Edits to a minibinder against an archaeal DUF429 protein

The target was a DUF429 domain-containing protein from Archaea, and the sequence used may represent one domain of it. The site lay mainly on a lysine- and arginine-rich stretch of loops and helices, where charged side chains sit alongside exposed backbone and nonpolar residues. All structures and binding effects described here were computed rather than measured.

Target sequence: MKIAGIDLAAKEKNPTGIALMDGRRVKCLTLYTNLQIFSQIIEFQPSIVAIDAPLTLNVKRYADKYLRKYGAMSLKIPSMMELARRGLEVKEYLEGKGYKVIEVFPTATAKILGFYSKDKMDMLSYFQEFGIEGGKNKHEVDALIAAYTGWLYALDKYRKIDGVVIPEENL

Starting minibinder, 80 residues: MKKLKLNLDGEIVELEIDPDDINQQIPITYDGEEHIAQFLIDPQDNLVLQIWKEEENEVSFVAEPIDVYDEDEVIEAHSN

This is the structural model for those sequences.
């Protein structure tokens, strides 16, 4: 089963993390433009694309209140609204190509599963049984956690809170 | 610790932050009610602030980007 994780940046000039998970093998990349992202997804042919970005423009959604304890940021913050607009653009393109897209929150995943660290690179130790190529910066680590959340979604080991997929507790 | 001043709809609220621990949640009082001031790093690596009450879905105020190096500035927080 192939899962793609995307830690999306608000602007194309800023780095976006990509994780291409095929079973226990993962290739992590840093990309910038939507074209680069779409080309990698199309080449990889994932069953699920897990996106770390708001996939809504609703400033009042319950998910943001519920996930605030994990550090969720309001869309009233202009950089978050910019990210949400790009997230919807990416989602609509990929769904138009027939891909399954889900919204994920890697910080919540790490906190729920008990491996969260302030130093993102330390979280790679949770994945020591995976064959990881890359994982060299915080964006690639967040993308890896996004892909892992997509894998839990495929295993039906998740909760969905107002459109946001997080791990089921007590895994 | 660094002192900051916030303008919340014309009410000046003072708080102290540790500039080396950005991810802080600090109780403040606004309009006689407890709020939480939460500092976060946004997706573009900017320091941002959101202010909220536990019972509400929508945050009460936001401020962006925050420059904490000028002690004389009042941070304008927006309720929109």

The starting design met the target mainly through strands 4, 5 and 6 and their connecting loops. It served as the first baseline, meaning the best design so far, and each variant was made from and compared with the baseline of the time. All edits were to the binder.

(1) According to the model, Gln50Thr likely diminished binding by a large margin. In strand 5 of the binder, Gln50 had hydrogen-bonded to the backbone of target Ala72 and Ser74, whereas threonine only rested against target Ile77. The backbone hydrogen bond from binder Glu56 to target Arg68 also disappeared. Threonine is polar too, but it was probably too short to reach the backbone groups that the glutamine amide had engaged. The edit was discarded.

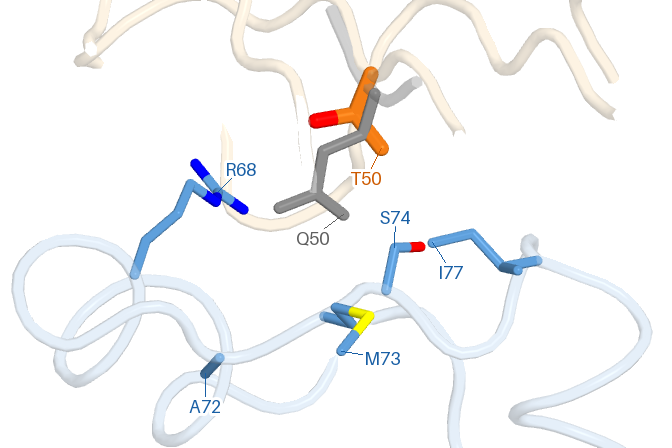
Close-up of Gln50Thr near target Arg68, Ala72, Met73, Ser74 and Ile77, with the old side chain in gray, the new one in orange and target residues in blue. The close-ups each come from a single predicted structure, whose polar contacts are dashed; some don't hold up in repeat predictions, and the text doesn't count them.

(2) In predicted binding, Glu56Lys made the binder inferior to the baseline. Glu56, in the loop between strands 5 and 6, had formed a backbone hydrogen bond with target Arg68. Lysine made no steady contact, and nearby binder Glu54 lost its backbone bond to target Lys65. Reversing the charge beside so basic a surface may have pushed the loop away. Glutamate was retained.

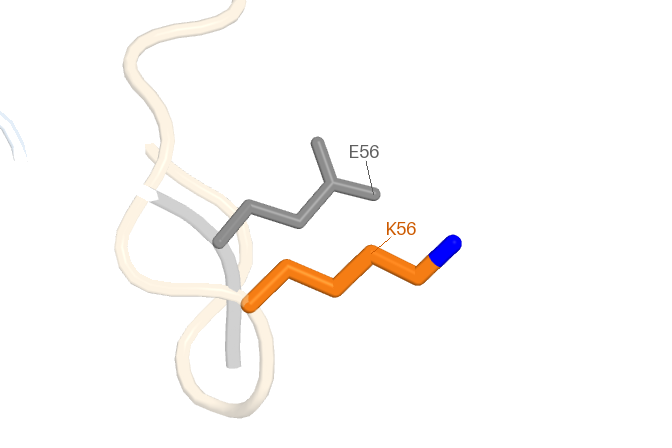
Close-up of Glu56Lys, with no target residue near enough to be drawn.

(3) Modelled binding to the target was impaired by Asp45Val. Asp45, in strand 5, had formed a salt bridge with target Lys138, and valine found no lasting partner. New contacts elsewhere, including a hydrogen bond from binder Gln25 to the backbone of target Arg68, came with other losses. Removal of the charge pair was the simplest explanation, and the edit was not kept.

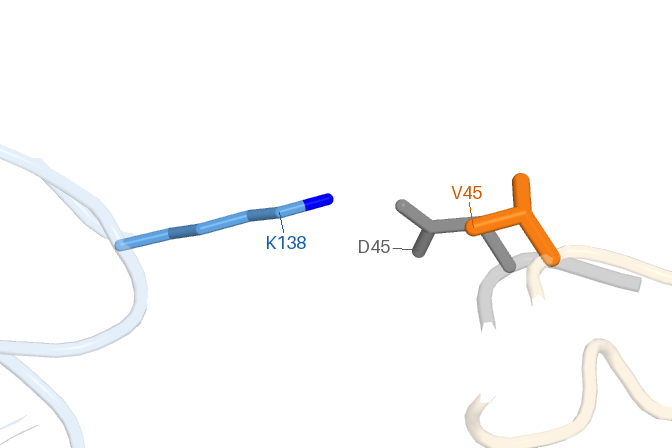
Close-up of Asp45Val with target Lys138.

(4) The model indicated that Asp42Tyr likely weakened binding. Asp42, in strand 4, had hydrogen-bonded to target Ser79, while tyrosine lay against target Met73 instead. The adjacent binder Pro43 lost its packing with target Met80 and Leu83. The bulky ring appeared to gain a nonpolar contact at the cost of both a hydrogen bond and its neighbor's fit. The baseline was unchanged.

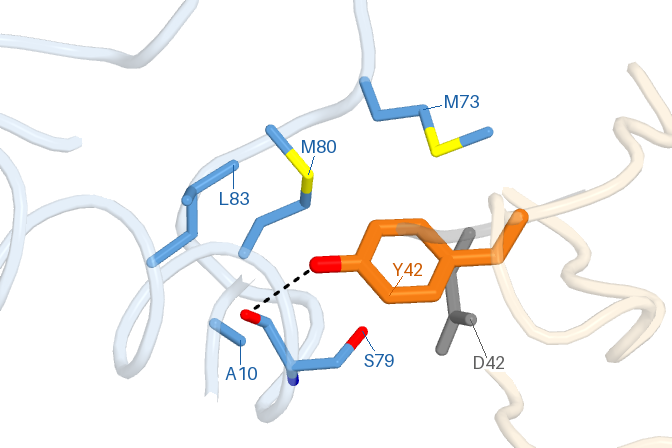
Close-up of Asp42Tyr among target Ala10, Met73, Ser79, Met80 and Leu83.

(5) By prediction, Glu54Ile left the binder far inferior to the baseline. The backbone hydrogen bond between this loop residue and target Lys65 was lost, and isoleucine had no stable contact. The rest of the loop changed partners: binder Glu58 gained a salt bridge with target Lys65 but stopped packing against target Lys76, and binder Glu56 released target Arg68. A hydrophobic, beta-branched residue may have altered the shape of the loop as well as removing a favorable charge. The edit was dropped.

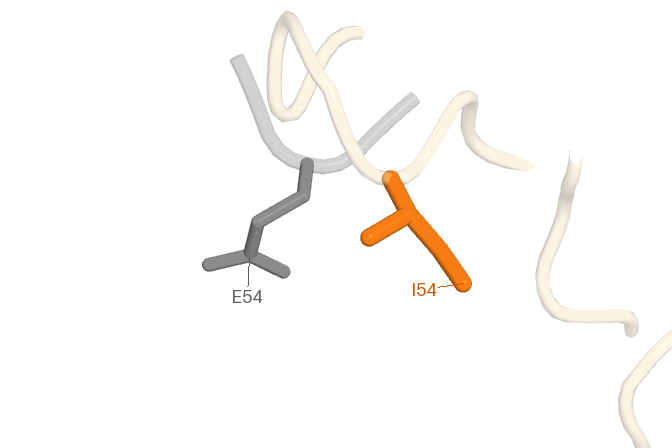
Close-up of Glu54Ile, with no target residue within drawing range.

(6) Computed binding was severely impaired by Glu58Trp. In the same loop, Glu58 had packed against target Lys60 and Lys76 and formed a salt bridge with the latter. The variant could not be placed on the target with confidence, so its contacts were unknown. A large neutral ring plausibly made a poor substitute for a carboxylate near these lysines. Glutamate stayed in place.

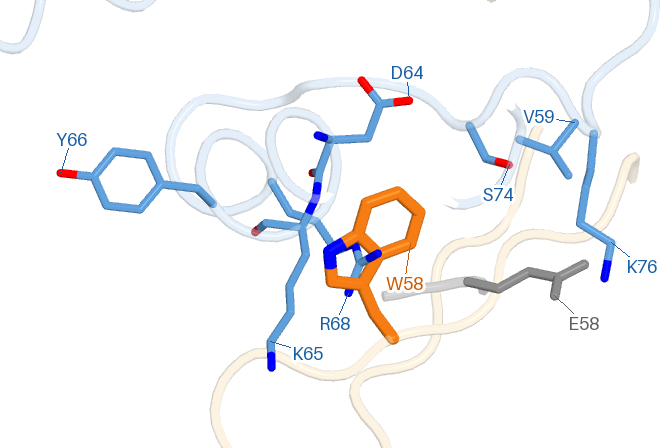
Close-up of Glu58Trp, with the variant laid onto the earlier design's pose, near target residues including Val59, Lys65, Arg68, Ser74 and Lys76.

(7) From the modelling, Trp52Tyr likely enhanced binding. Both aromatic residues, in strand 5, packed against target Arg68, a pairing that can benefit from attraction between a ring and a positive charge. With tyrosine, binder Asn57 gained packing with target Lys60 and Arg61, and binder Glu64 hydrogen-bonded to target Ser79, although binder Glu54 lost its backbone bond to target Lys65. The smaller ring may have let the adjoining loop settle more closely. This variant became the baseline.

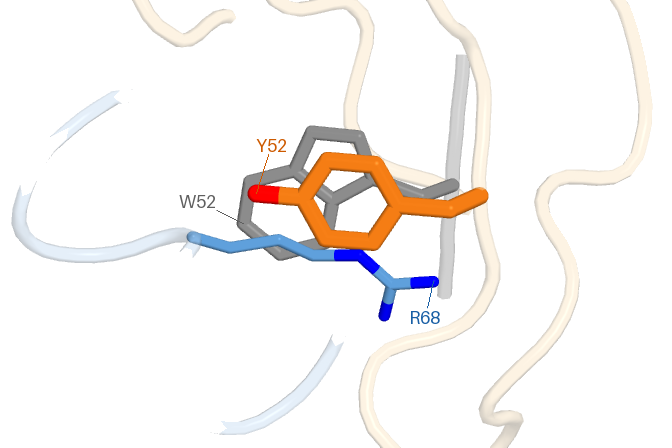
Close-up of Trp52Tyr with target Arg68.

(8) In terms of expected binding, Val59Phe put the binder far below the baseline. Loop residue Val59 had nestled against target Ser74 and Lys76 and made a backbone hydrogen bond with Lys76. Phenylalanine touched target Ala63, Arg68 and Ser74 but no longer Lys76, and binder Asn57 and Glu58 both lost packing. The ring was probably too large for the space and displaced the loop. The edit was set aside.

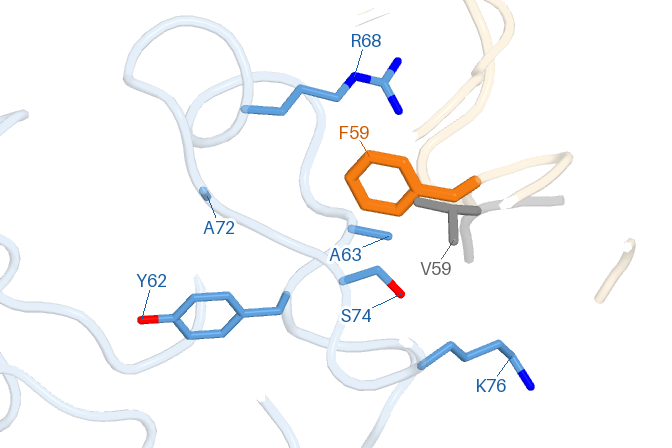
Close-up of Val59Phe among target Tyr62, Ala63, Arg68, Ala72, Ser74 and Lys76.

(9) Predicted binding was greatly impaired by Pro43Gln + Val62Ser. Loop residue Pro43 had rested on target Met80, whereas glutamine hydrogen-bonded to target Asp7 and His139 and packed against target Ala9 and His139. In strand 6, serine kept the contact that Val62 had made with target Ile77, but not that with Lys76. Hydrogen bonds from binder Asp42 to target Ser79 and from binder Val59 to target Lys76 were also lost. The new polar contacts evidently did not compensate, though this variant alone could not separate the two edits. Neither was kept.

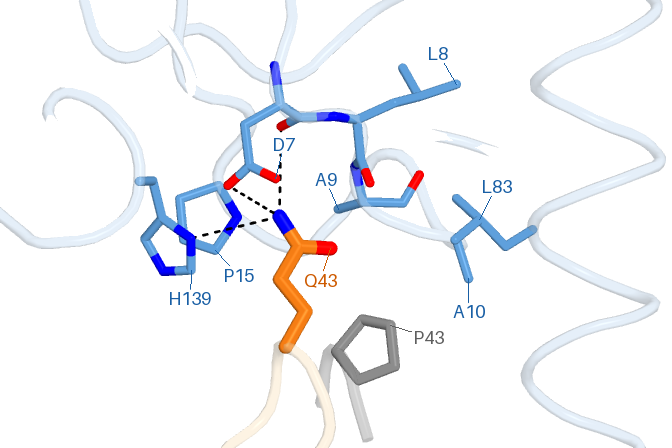
Close-up of Pro43Gln near target residues including Asp7, Ala9, Leu83 and His139.

(10) According to the model, Val62Ser alone likely diminished binding by a large margin. Serine only grazed target Lys76 and Ile77, against which valine had packed, and the backbone bond from binder Val59 to target Lys76 was again lost. A small polar side chain probably could not cover this nonpolar patch or support the nearby loop. This edit could account for the preceding result, leaving the effect of Pro43Gln unresolved. Valine was retained.

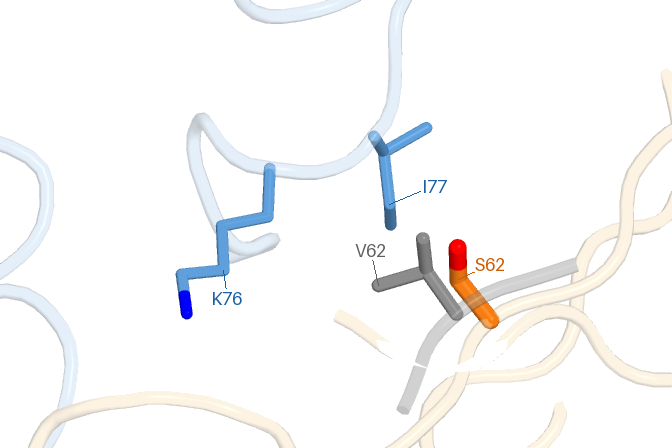
Close-up of Val62Ser with target Lys76 and Ile77.

(11) In predicted binding, Gln44Asp + Leu47Glu made the binder superior to the baseline. Loop residue Gln44 had only brushed the target, while aspartate formed a salt bridge with target Lys11, despite lying near the like charge of target Glu82. Position 47, in strand 5, had no steady contact before or after. Binder Asn23 gained a hydrogen bond to the backbone of target Lys69, and binder Glu64 lost its bond to target Ser79. The salt bridge and the added negative charge were both plausible contributors, but neither edit was tested alone. Both were carried forward.

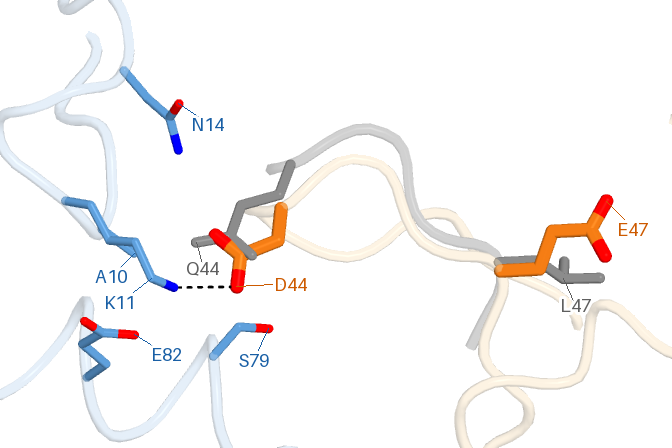
Close-up of Gln44Asp + Leu47Glu with target Ala10, Lys11, Asn14, Ser79 and Glu82.

(12) Modelled binding was strongly impaired by Glu55Val. Loop residue Glu55 had made a backbone hydrogen bond with target Lys65, and valine held no consistent contact. Binder Glu56 also lost its bond to target Arg68, while new contacts with target Tyr116 and Lys118 suggested a shifted pose. As at position 54, losing an acid and introducing a beta-branched side chain may have unsettled the loop. The edit was discarded.

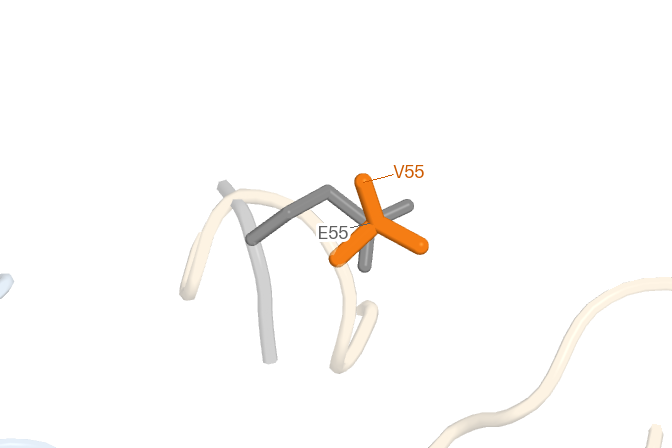
Close-up of Glu55Val, with the old binder laid onto the new pose and no target residue near enough to be drawn.

(13) The model indicated that Pro65Asn likely enhanced binding. This binder position, in a loop after strand 6, made no steady contact with the target as either residue. The only change seen was that binder Val48 stopped packing against target Ile77, so the contacts did not explain the gain. The variant became the baseline.

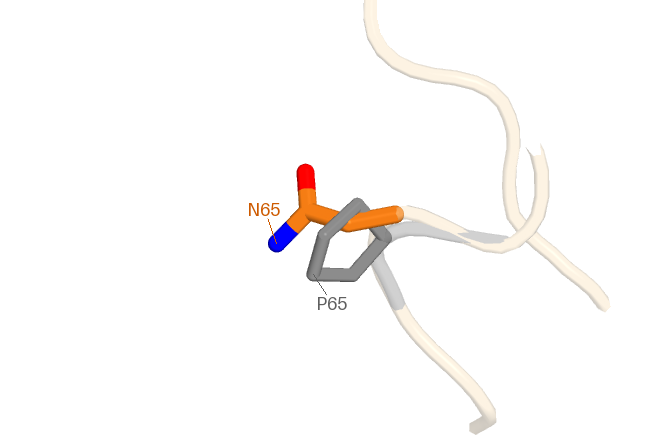
Close-up of Pro65Asn, with no target residue close enough to appear.

(14) By prediction, Glu58Ile left the binder far inferior to the baseline. Isoleucine kept neither the salt bridge with target Lys76 nor the packing against target Lys60 and Lys76. Binder Glu55, Glu56 and Asn57 lost hydrogen bonds to target Lys65, Arg68 and Lys60, respectively. Together with the tryptophan result, this suggested that the carboxylate anchored the loop in a way that hydrophobic bulk could not. The edit was not kept.

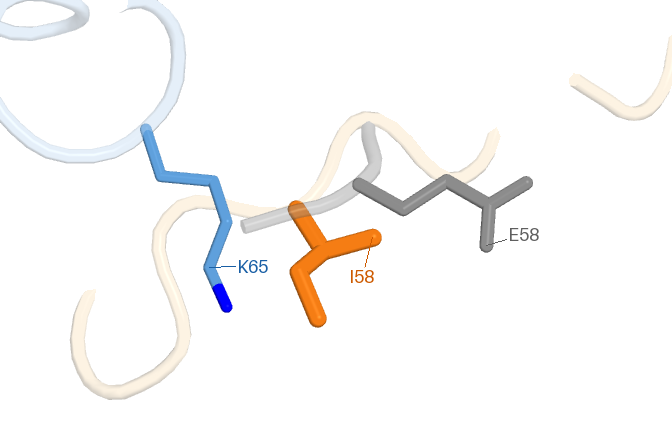
Close-up of Glu58Ile with target Lys65, the old binder laid onto the new pose.

(15) Computed binding was impaired by Asp44Thr + Glu55Met. Threonine gave up the salt bridge with target Lys11 and made only slight contact with target Ser79. Unbranched methionine, unlike the earlier valine, preserved the backbone bond to target Lys65, although binder Asn57 lost its packing with target Arg61. Each edit removed a negative charge, and either could have been responsible. The baseline stood.

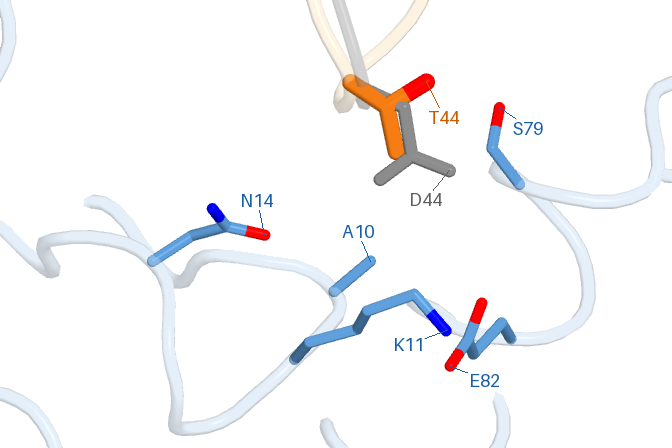
Close-up of Asp44Thr with target Ala10, Lys11, Asn14, Ser79 and Glu82.

The best design overall was variant 13, which carried Gln44Asp + Leu47Glu + Trp52Tyr + Pro65Asn. It was predicted to bind far better than the starting design, and its interface was modelled with confidence.

Final sequence: MKKLKLNLDGEIVELEIDPDDINQQIPITYDGEEHIAQFLIDPDDNEVLQIYKEEENEVSFVAENIDVYDEDEVIEAHSN

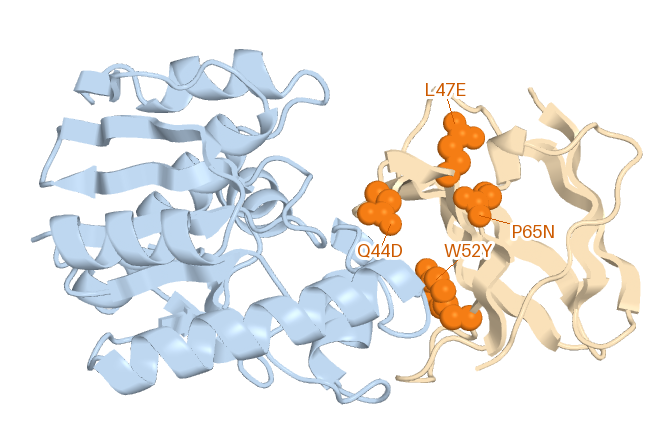
The whole final complex, with the target in pale blue, the binder in pale orange and the side chains that differ from the start as orange spheres.

Overall, the predictions favored an acidic binder that fitted closely against this basic surface. The binder loop from Glu54 to Val59 carried much of the interface, with Glu58 paired to target Lys76, Asn57 hydrogen-bonded to target Lys60 and Arg68, and a compact valine at position 59. Around it, the preferred binder residues were a long polar glutamine at 50 for the target backbone, tyrosine rather than tryptophan at 52 against target Arg68, and nonpolar valine at 62 against target Lys76 and Ile77. Aspartates at binder positions 42 and 45 suited target Ser79 and Lys138. Another at 44 reached target Lys11, though it was favored only in combination with binder Glu47, and asparagine at binder position 65 helped for reasons that remained unclear. The predictions argued against hydrophobic or positive replacements for the loop glutamates, bulky rings at binder positions 42, 58 and 59, and shorter side chains at 50 and 62.